The target was a divergent polysaccharide deacetylase family protein from Photobacterium, possibly a single domain of it. Its site combined a helix rich in arginine and glutamine with neighbouring loops and a strand.

Target sequence: MAKSRVLRKWALALVFASLGAPSGAFAAKLAIVIDDLGYQPMPEALSALPAQISVSILPDTPYDQATSQLAHRQRRDVLLHMPMEPLHRAPLEMATLTRQMDQQTFQRTLRSGLARVPDAIAVNNHMGSALTQNPQAMGWVMEVLSEQGLFFLDSRTTAKSVALKQAERQNVPALRRHVFLDHLSTEKFISQQLSRAIRQAKTNGYAIAIGHPYPVTLDVLGQALPQLEAQGIQLVRLSELSPSY

Starting sequence of the 94-residue helical minibinder: SRERLLRLMADYMSFFDRAYSDKQRGYLREKYREAAEFEGEEFREAFQDLAEDAALFFEEYYEEEYGNASAKLERLRARQQRFVRRIRRELRRL

Predicted starting complex, target first:
């Protein structure tokens, strides 16, 4: 009688201990896109980052096709980084989409960009604070993406962007950026922006951060990304956040 | 309360203008203009982020000046901390 009671105490303690075991499941997702690739070969530091890092490539640049092919072999999501007209005066890429283009010229320019980045599964805007406010122009973008089964990532270079609304109207899957990592190229700023993205991911279930292939940005990511799992964050490819993919 | 937060944040950025580089100043002004166009929770979140960015830039300034610490620098920091507390209070009222 006393021996069986002692054994029952051990069994109950084991049951309560196993019920207290922590779950190792990730609670929130973070996607990171590195923009403005194509003028240089993919940096070694970017290649060394986890394959979940997505890349966005400027068309009609010396390394646009080579970077697309390399990123695809690395099993990364590839985006076309499509130049779009900004509100402010700035140097423009040669094939920038503008509000003054007619539909034929506009959509031919976009299709030409997609042909330069053949592994693209999505498009995001390079600049675009003027163009992304224009419902007609963004409707023409979504028409091409719908035909080719691509999704849109709104870089949100303006709070007045209509891109998500226009994508919805044409049944184009769309996502939007939550955080820019590197408006300023300092370790402290980029680290704070990454922390902000992590907070948003925990609050909303996911977040999307956009950065650039600057040495300081890639260094901060190289040091921080191995620690995401311990923070309850799963690094994912951008397409893993799209309902159509 | 929205108008009070807008004015308070503008006053903060103006008062600590010398702590910012030209690039940091331009960034804060752009973020202020963008944030002011949001409504509701997006407005609150955008201004919380702007306040954090401004505070980061002041921390960088303070660290650079710390080797030559002065009573003036410490009074400036105390003022910055009071602004941050006021902004946080206004954000909670939204």
């Amino acid at each position: 009688m006393a021996k069986s009671r002692v054994l029952r105490k051990w069994a109950l303690a084991l049951v309560f201990a196993s019920l207290g075991a922590p779950s190792g499941a990730f609670a929130a997702k973070l996607a990171i896109v590195i923009d403005d690739l194509g003028y240089q070969p993919m940096p070694e530091a970017l290649s060394a980052l986890p394959a979940q890092i997505s890349v966005s490539i400027l068309p009609d640049t010396p390394y646009d096709q080579a970077t697309s092919q390399l990123a695809h072999r690395q099993r990364r999501d590839v985006l076309l980084h499509m130049p779009m007209e900004p509100l402010h005066r700035a140097p423009l890429e040669m094939a920038t989409l503008t509000r003054q283009m007619d539909q034929q010229t506009f959509q031919r320019t976009l299709r030409s960009g997609l042909a330069r980045v053949p592994d693209a599964i999505a498009v995001n805007n390079h600049m675009g604070s003027a163009l992304t406010q224009n419902p007609q122009a963004m409707g023409w973008v979504m028409e091409v993406l719908s035909e080719q089964g691509l999704f849109f990532l709104d870089s949100r270079t303006t709070a007045k962007s209509v891109a998500l609304k226009q994508a919805e109207r044409q049944n184009v899957p769309a996502l939007r950026r939550h955080v820019f990592l590197d408006h300023l190229s300092t370790e402290k700023f980029i680290s704070q922006q990454l922390s902000r993205a992590i907070r948003q991911a925990k609050t909303n279930g996911y977040a999307i951060a956009i950065g650039h292939p600057y040495p300081v940005t890639l260094d901060v990511l190289g040091q921080a990304l191995p620690q995401l799992e311990a923070q309850g964050i799963q690094l994912v490819r951008l397409s893993e956040l799209s309902p159509s993919y | 309360s929205r108008e009070r937060l807008l004015r308070l944040m503008a006053d903060y950025m103006s008062f600590f203008d010398r702590a910012y580089s030209d690039k940091q100043r331009g960034y804060l002004r752009e973020k202020y203009r963008e944030a002011a166009e949001f409504e509701g929770e997006e407005f609150r979140e955008a201004f919380q982020d702007l306040a954090e960015d401004a505070a980061l830039f002041f921390e960088e300034y303070y660290e650079e000046e710390y080797g030559n610490a002065s009573a003036k620098l410490e009074r400036l920091r105390a003022r910055q901390q009071r602004f941050v507390r006021r902004i946080r209070r206004e954000l909670r009222r939204l």

Every structure and binding outcome here came from computation, not measurement. Each variant was compared with its parent, the best design up to that point. All mutations were in the binder; residues numbered 156 and above belong to the target.

## Variant 1: E37L

Binder Glu37, in helix 2, rested against target Lys160. E37L was predicted to render the binder less potent. Leucine touched Ala159 and Lys160, but probably suited the lysine's positive charge less well than an acid did.

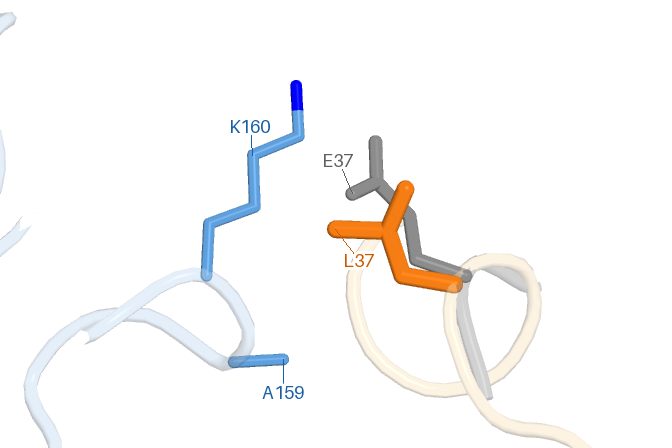
E37L beside target Ala159 and Lys160, with the old side chain gray, the new one orange and target residues blue. Each close-up shows one of several predicted models, with close polar atoms joined by dashes; the discussion ignores those that don't recur across predictions.

## Variant 2: K23R

Lys23, in helix 2, grazed target Leu184. Following K23R, the complex showed impaired binding in the model. Arginine kept the charge and the faint contact, leaving the decline unexplained.

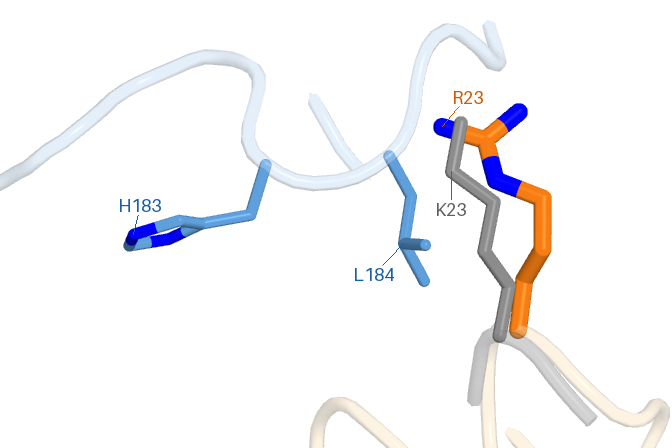
K23R near target His183 and Leu184.

## Variant 3: K31Q, E34F, D49N, L56F

In helix 2, Lys31 had no steady partner and Glu34 brushed Arg156 and Ala159. In helix 3, Asp49 was salt-bridged to Arg196, and Leu56 lay against Phe189 and Gln192. Together, the mutations appeared to favor predicted binding, and the variant became the parent.

Gln31 grazed His183, Phe34 settled against Thr158 and Ala159, Asn49 hydrogen-bonded to Arg196, and Phe56 added contact with Lys188. The rings plausibly buried more surface, although no mutation could be credited alone.

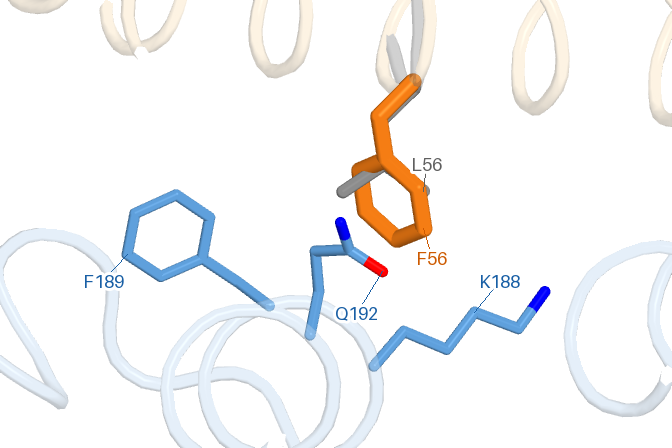
L56F with target Lys188, Phe189 and Gln192, the old binder laid onto the new pose.

## Variant 4: F56L, E60D, Y62W

Along helix 3, Phe56 contacted Lys188, Phe189 and Gln192, Glu60 skimmed Lys188, and Tyr62 had no steady partner. With these mutations, the target was predicted to be engaged worse than by the parent. Asp60 formed a salt bridge to Lys188, but Leu56 reached only Gln192 and Trp62 remained unpaired. The new bridge may not have repaid the lost aromatic packing.

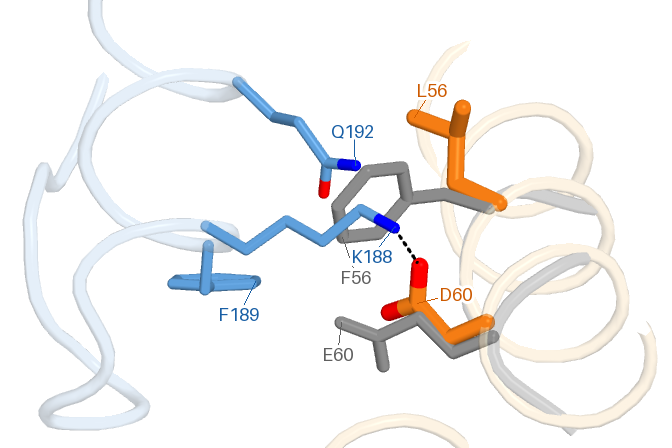
F56L and E60D with target Lys188, Phe189 and Gln192.

## Variant 5: K23T, E42L, F57Y, E60L

Lys23 and Glu60 lightly touched Leu184 and Lys188, respectively. In helix 3, Glu42 paired with Arg156, and Phe57 leaned on Leu184 and Phe189. The mutations rendered the binder far less potent in the prediction. No reliable complex emerged; removing acids from a basic surface was one possible cause.

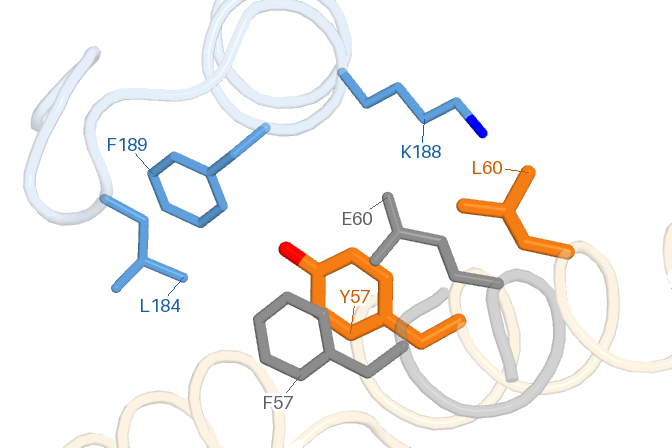
F57Y and E60L with target Leu184, Lys188 and Phe189.

## Variant 6: E37K, F38R, E63K

Glu37 was salt-bridged to Lys160, loop residue Phe38 lay against Arg156 and Ala159, and Glu63 had no steady partner in this parent. Following the mutations, modelled binding was severely impaired. The binder's placement became uncertain, perhaps because the target's lysines and arginines repelled the added positive charges.

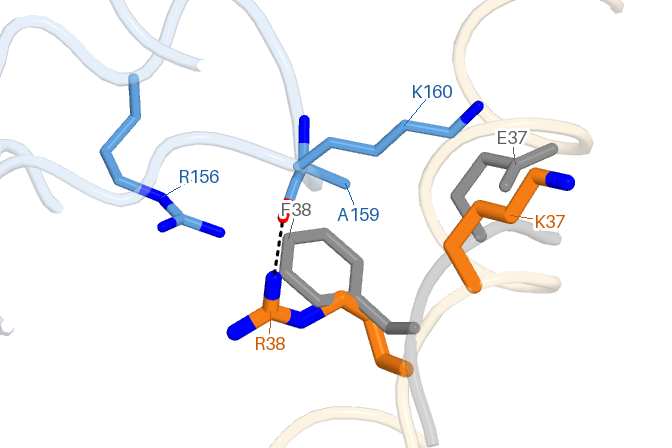
F38R and E37K with target Arg156, Ala159 and Lys160.

## Variant 7: F38L

Phe38, between helices 2 and 3, contacted Arg156 and Ala159. Taken on its own, F38L appeared to favor predicted binding strongly, and it was carried forward. Leucine retained only the Ala159 contact. A smaller hydrophobic group may have let the two loops fit more closely, but the contacts alone did not explain the gain.

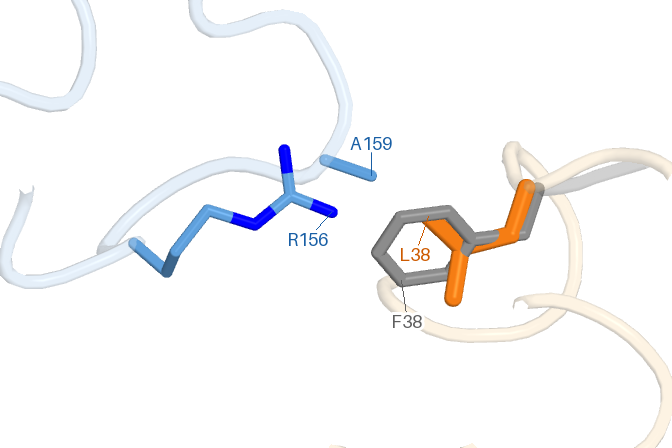
F38L with target Arg156 and Ala159.

## Variant 8: E37D, F57L, E65Q

Glu37 paired with Lys160, Phe57 touched Leu184 and Phe189, and Glu65, in helix 3, had no steady partner. With these mutations, the modelled target was engaged better than by the parent, and all were retained.

Asp37 touched Lys160 without a salt bridge, Leu57 kept only Leu184, and Gln65 remained unpaired. Binder Lys23 and Tyr27 now also pressed against Leu184, suggesting a snugger fit there, though the individual contributions were unresolved.

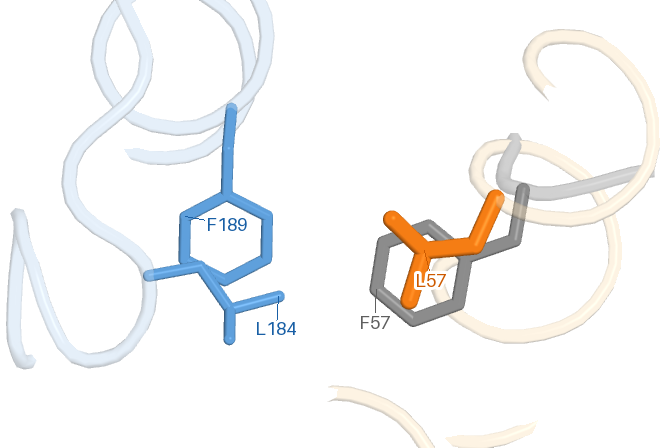
F57L with target Leu184 and Phe189.

## Variant 9: L38I, E42P, D53E

Leu38 touched Ala159, Glu42 bridged Arg156 and Arg176, and Asp53, in helix 3, bonded to Gln193 and Arg196. The mutations were predicted to make the binder much less potent. Ile38 and Glu53 preserved their predecessors' contacts, whereas Pro42 lost both arginines. That loss, or proline's constraint on the helix, was the likeliest cause.

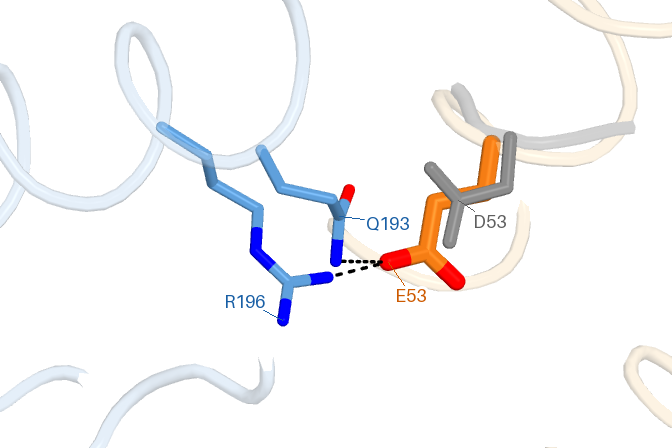
D53E with target Gln193 and Arg196.

## Variant 10: E30I, E42N, E60K

Glu30, in helix 2, had no steady partner, Glu42 held Arg156 and Arg176, and Glu60 skimmed Lys188. Following these mutations, the complex showed greatly impaired predicted binding. No dependable arrangement was found. Each change removed an acid, probably eroding charge complementarity.

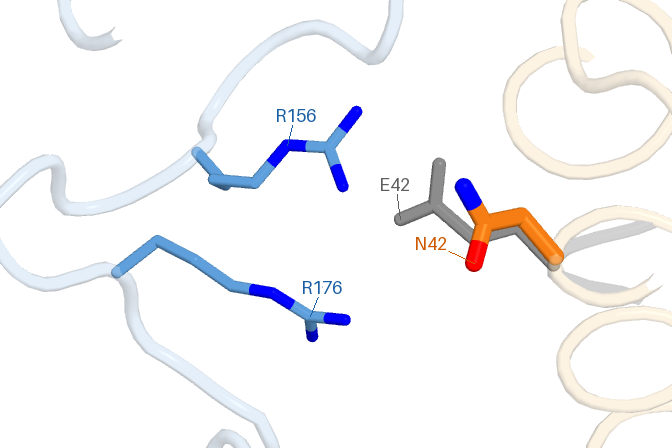
E42N with target Arg156 and Arg176, the variant laid onto the earlier design's pose.

## Variant 11: Y27E, E42Q, F56Y

Tyr27, in helix 2, covered His183, Leu184 and Phe189; Glu42 held its arginines; Phe56 contacted Lys188 and Gln192. Together, the mutations appeared to disfavor computed binding strongly.

Glu27 lost Phe189, and Gln42 merely grazed Arg156. Tyr56 gained a hydrogen bond to the Lys188 backbone, evidently too little to compensate. Glutamine resembles glutamate in shape, so its lost contacts suggested a need for charge at position 42.

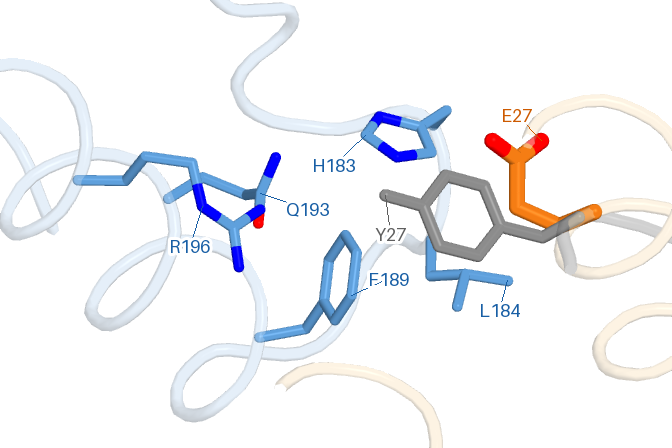
Y27E with target His183, Leu184, Phe189, Gln193 and Arg196.

## Variant 12: E42W, D53W, F56H

Glu42 and Asp53 formed salt bridges to target arginines, while Phe56 rested on Lys188 and Gln192. With these mutations, the target was predicted to be engaged far worse than by the parent. The complex could not be modelled reliably. Tryptophans could not replace the ion pairs and may have crowded the interface.

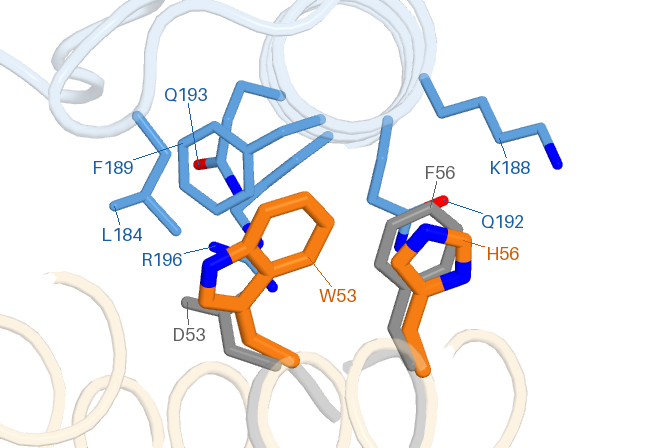
D53W and F56H near target Lys188, Phe189, Gln192, Gln193 and Arg196, the variant laid onto the earlier design's pose.

## Variant 13: E30T, E42H, E52Q, D53E

Glu30 was unpaired, Glu42 bound Arg156 and Arg176, and Asp53 bound Gln193 and Arg196. Glu52, in helix 3, bonded to Gln192, Arg196 and Arg199. The mutations rendered the binder far less potent in the model. Its position was poorly defined, plausibly because both arginine clusters had lost an acidic partner.

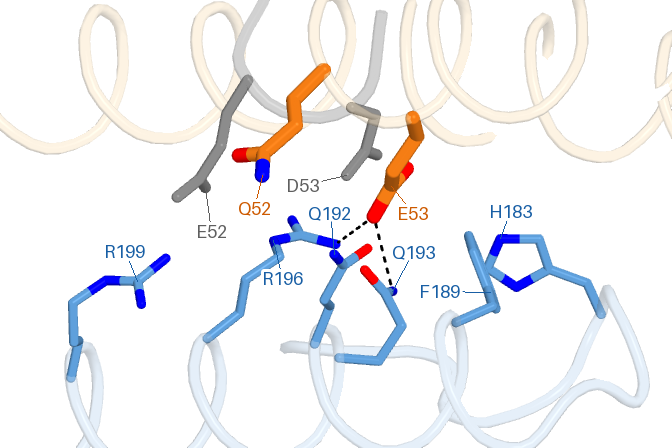
D53E and E52Q near target Gln192, Gln193, Arg196 and Arg199.

## Variant 14: N49D

Asn49 lay against Arg196 and hydrogen-bonded to it. Following N49D, predicted binding was essentially unchanged, and the parent was kept. Aspartate formed a salt bridge to Arg196 and a hydrogen bond to Gln200. With Glu52 and Asp53 already pairing with that arginine, another acid may have added little.

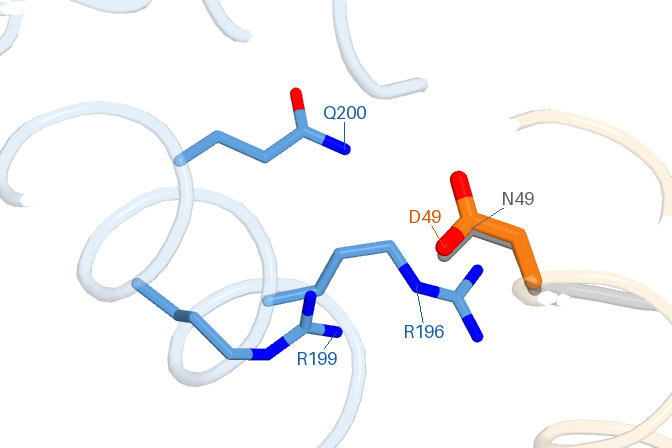
N49D with target Arg196, Arg199 and Gln200.

## Variant 15: E3R, L8M, Q48S, N49D

Glu3 and Leu8, in helix 1, and Gln48, in helix 3, lacked steady target contacts; Asn49 bonded to Arg196. The combination appeared binding-neutral in the prediction and was not adopted. Asp49 again engaged Arg196 and Gln200, while the other replacements stayed out of the interface.

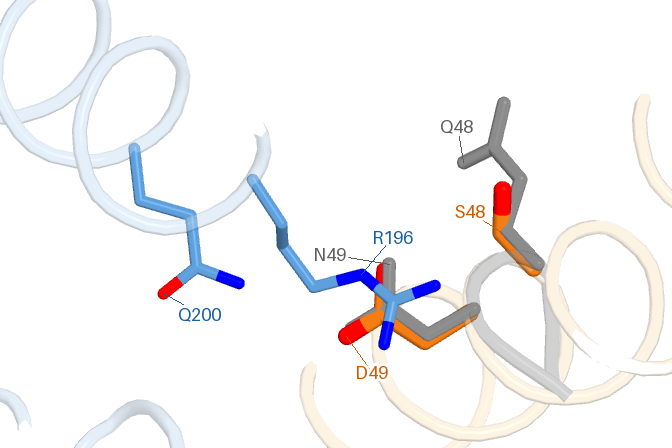
N49D and Q48S with target Arg196 and Gln200.

## Variant 16: K23R

In this parent, Lys23 lay firmly against Leu184. With K23R in place, the modelled target was engaged about as well as by the parent, which was kept. Arginine preserved the contact, and binder Gln24 joined it. The same mutation had been unfavorable in variant 2, so its effect apparently depended on the surrounding design.

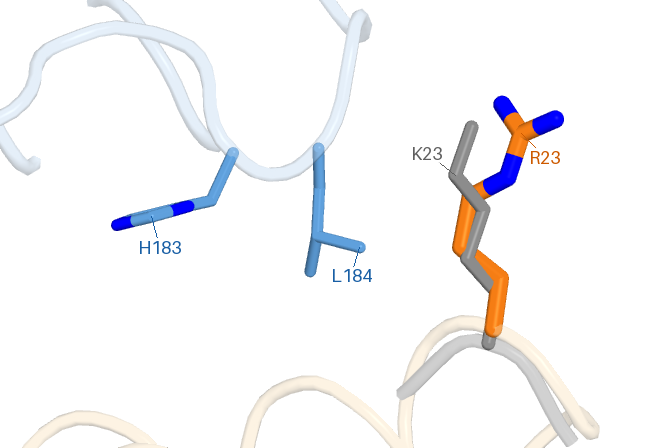
K23R near target His183 and Leu184.

## Variant 17: F15R, R75A, R86E, L91V

Phe15, in helix 1, and Arg75, Arg86 and Leu91, in helix 4, had no steady target contacts. The mutations left the binder neither more nor less potent in the prediction and were not retained. The replacements also stayed clear of the target, which probably explained the tolerance.

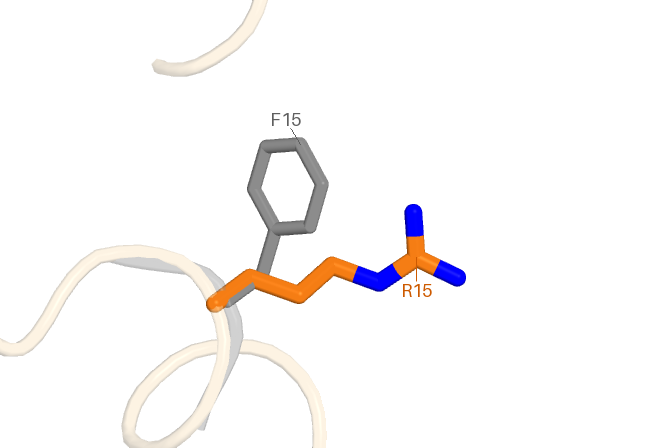
F15R, with no target residue close enough to be drawn.

## Variant 18: Q31Y, D37S, E52K, F56R

Gln31 grazed His183, Asp37 touched Lys160, Glu52 bonded to Gln192, Arg196 and Arg199, and Phe56 contacted Lys188 and Gln192. Following these mutations, computed binding was sharply impaired. No trustworthy complex resulted, probably because Lys52 and Arg56 brought positive charges toward an already basic helix.

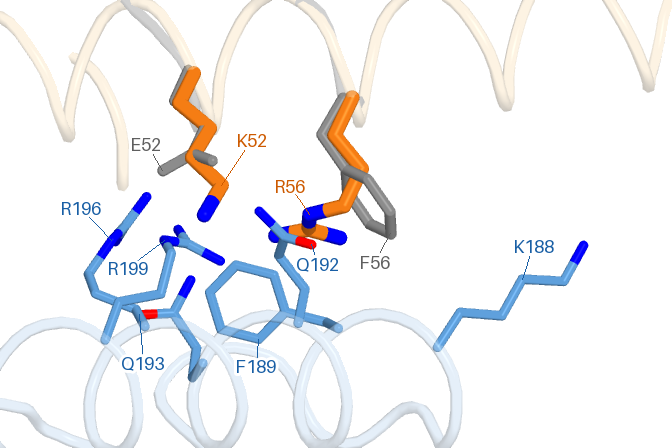
F56R and E52K near target Lys188, Gln192, Arg196 and Arg199, the variant laid onto the earlier design's pose.

## The final design

Variant 8 was the best overall, carrying K31Q, E34F, E37D, F38L, D49N, L56F, F57L and E65Q. Its interface was modelled with confidence, and it was predicted to bind far better than the starting design.

Final sequence: SRERLLRLMADYMSFFDRAYSDKQRGYLREQYRFAADLEGEEFREAFQNLAEDAAFLFEEYYEEQYGNASAKLERLRARQQRFVRRIRRELRRL

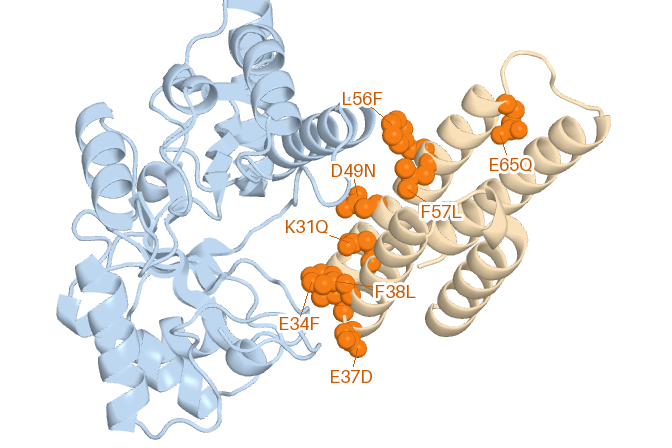
The final complex, with the target pale blue, the binder pale orange and side chains differing from the start as orange spheres.

The predictions favored acids facing the target's basic residues: binder Glu42 against Arg156 and Arg176, Glu52 and Asp53 around Arg196 and Arg199, and an acid at position 37 beside Lys160. Every variant lacking Glu42 fared far worse, although each also carried other mutations. Position 49 accepted asparagine or aspartate.

Hydrophobic contacts completed the interface. The favored design placed Tyr27 over His183, Leu184 and Phe189, Phe34 against the loop around Thr158, Phe56 against Lys188 and Gln192, and Leu57 against Leu184. The clearest isolated gain came from leucine rather than phenylalanine at position 38, beside Ala159. The predictions argued against removing the paired acids, adding positive charges opposite the target's basic patches, or assuming that more contacts meant a better fit.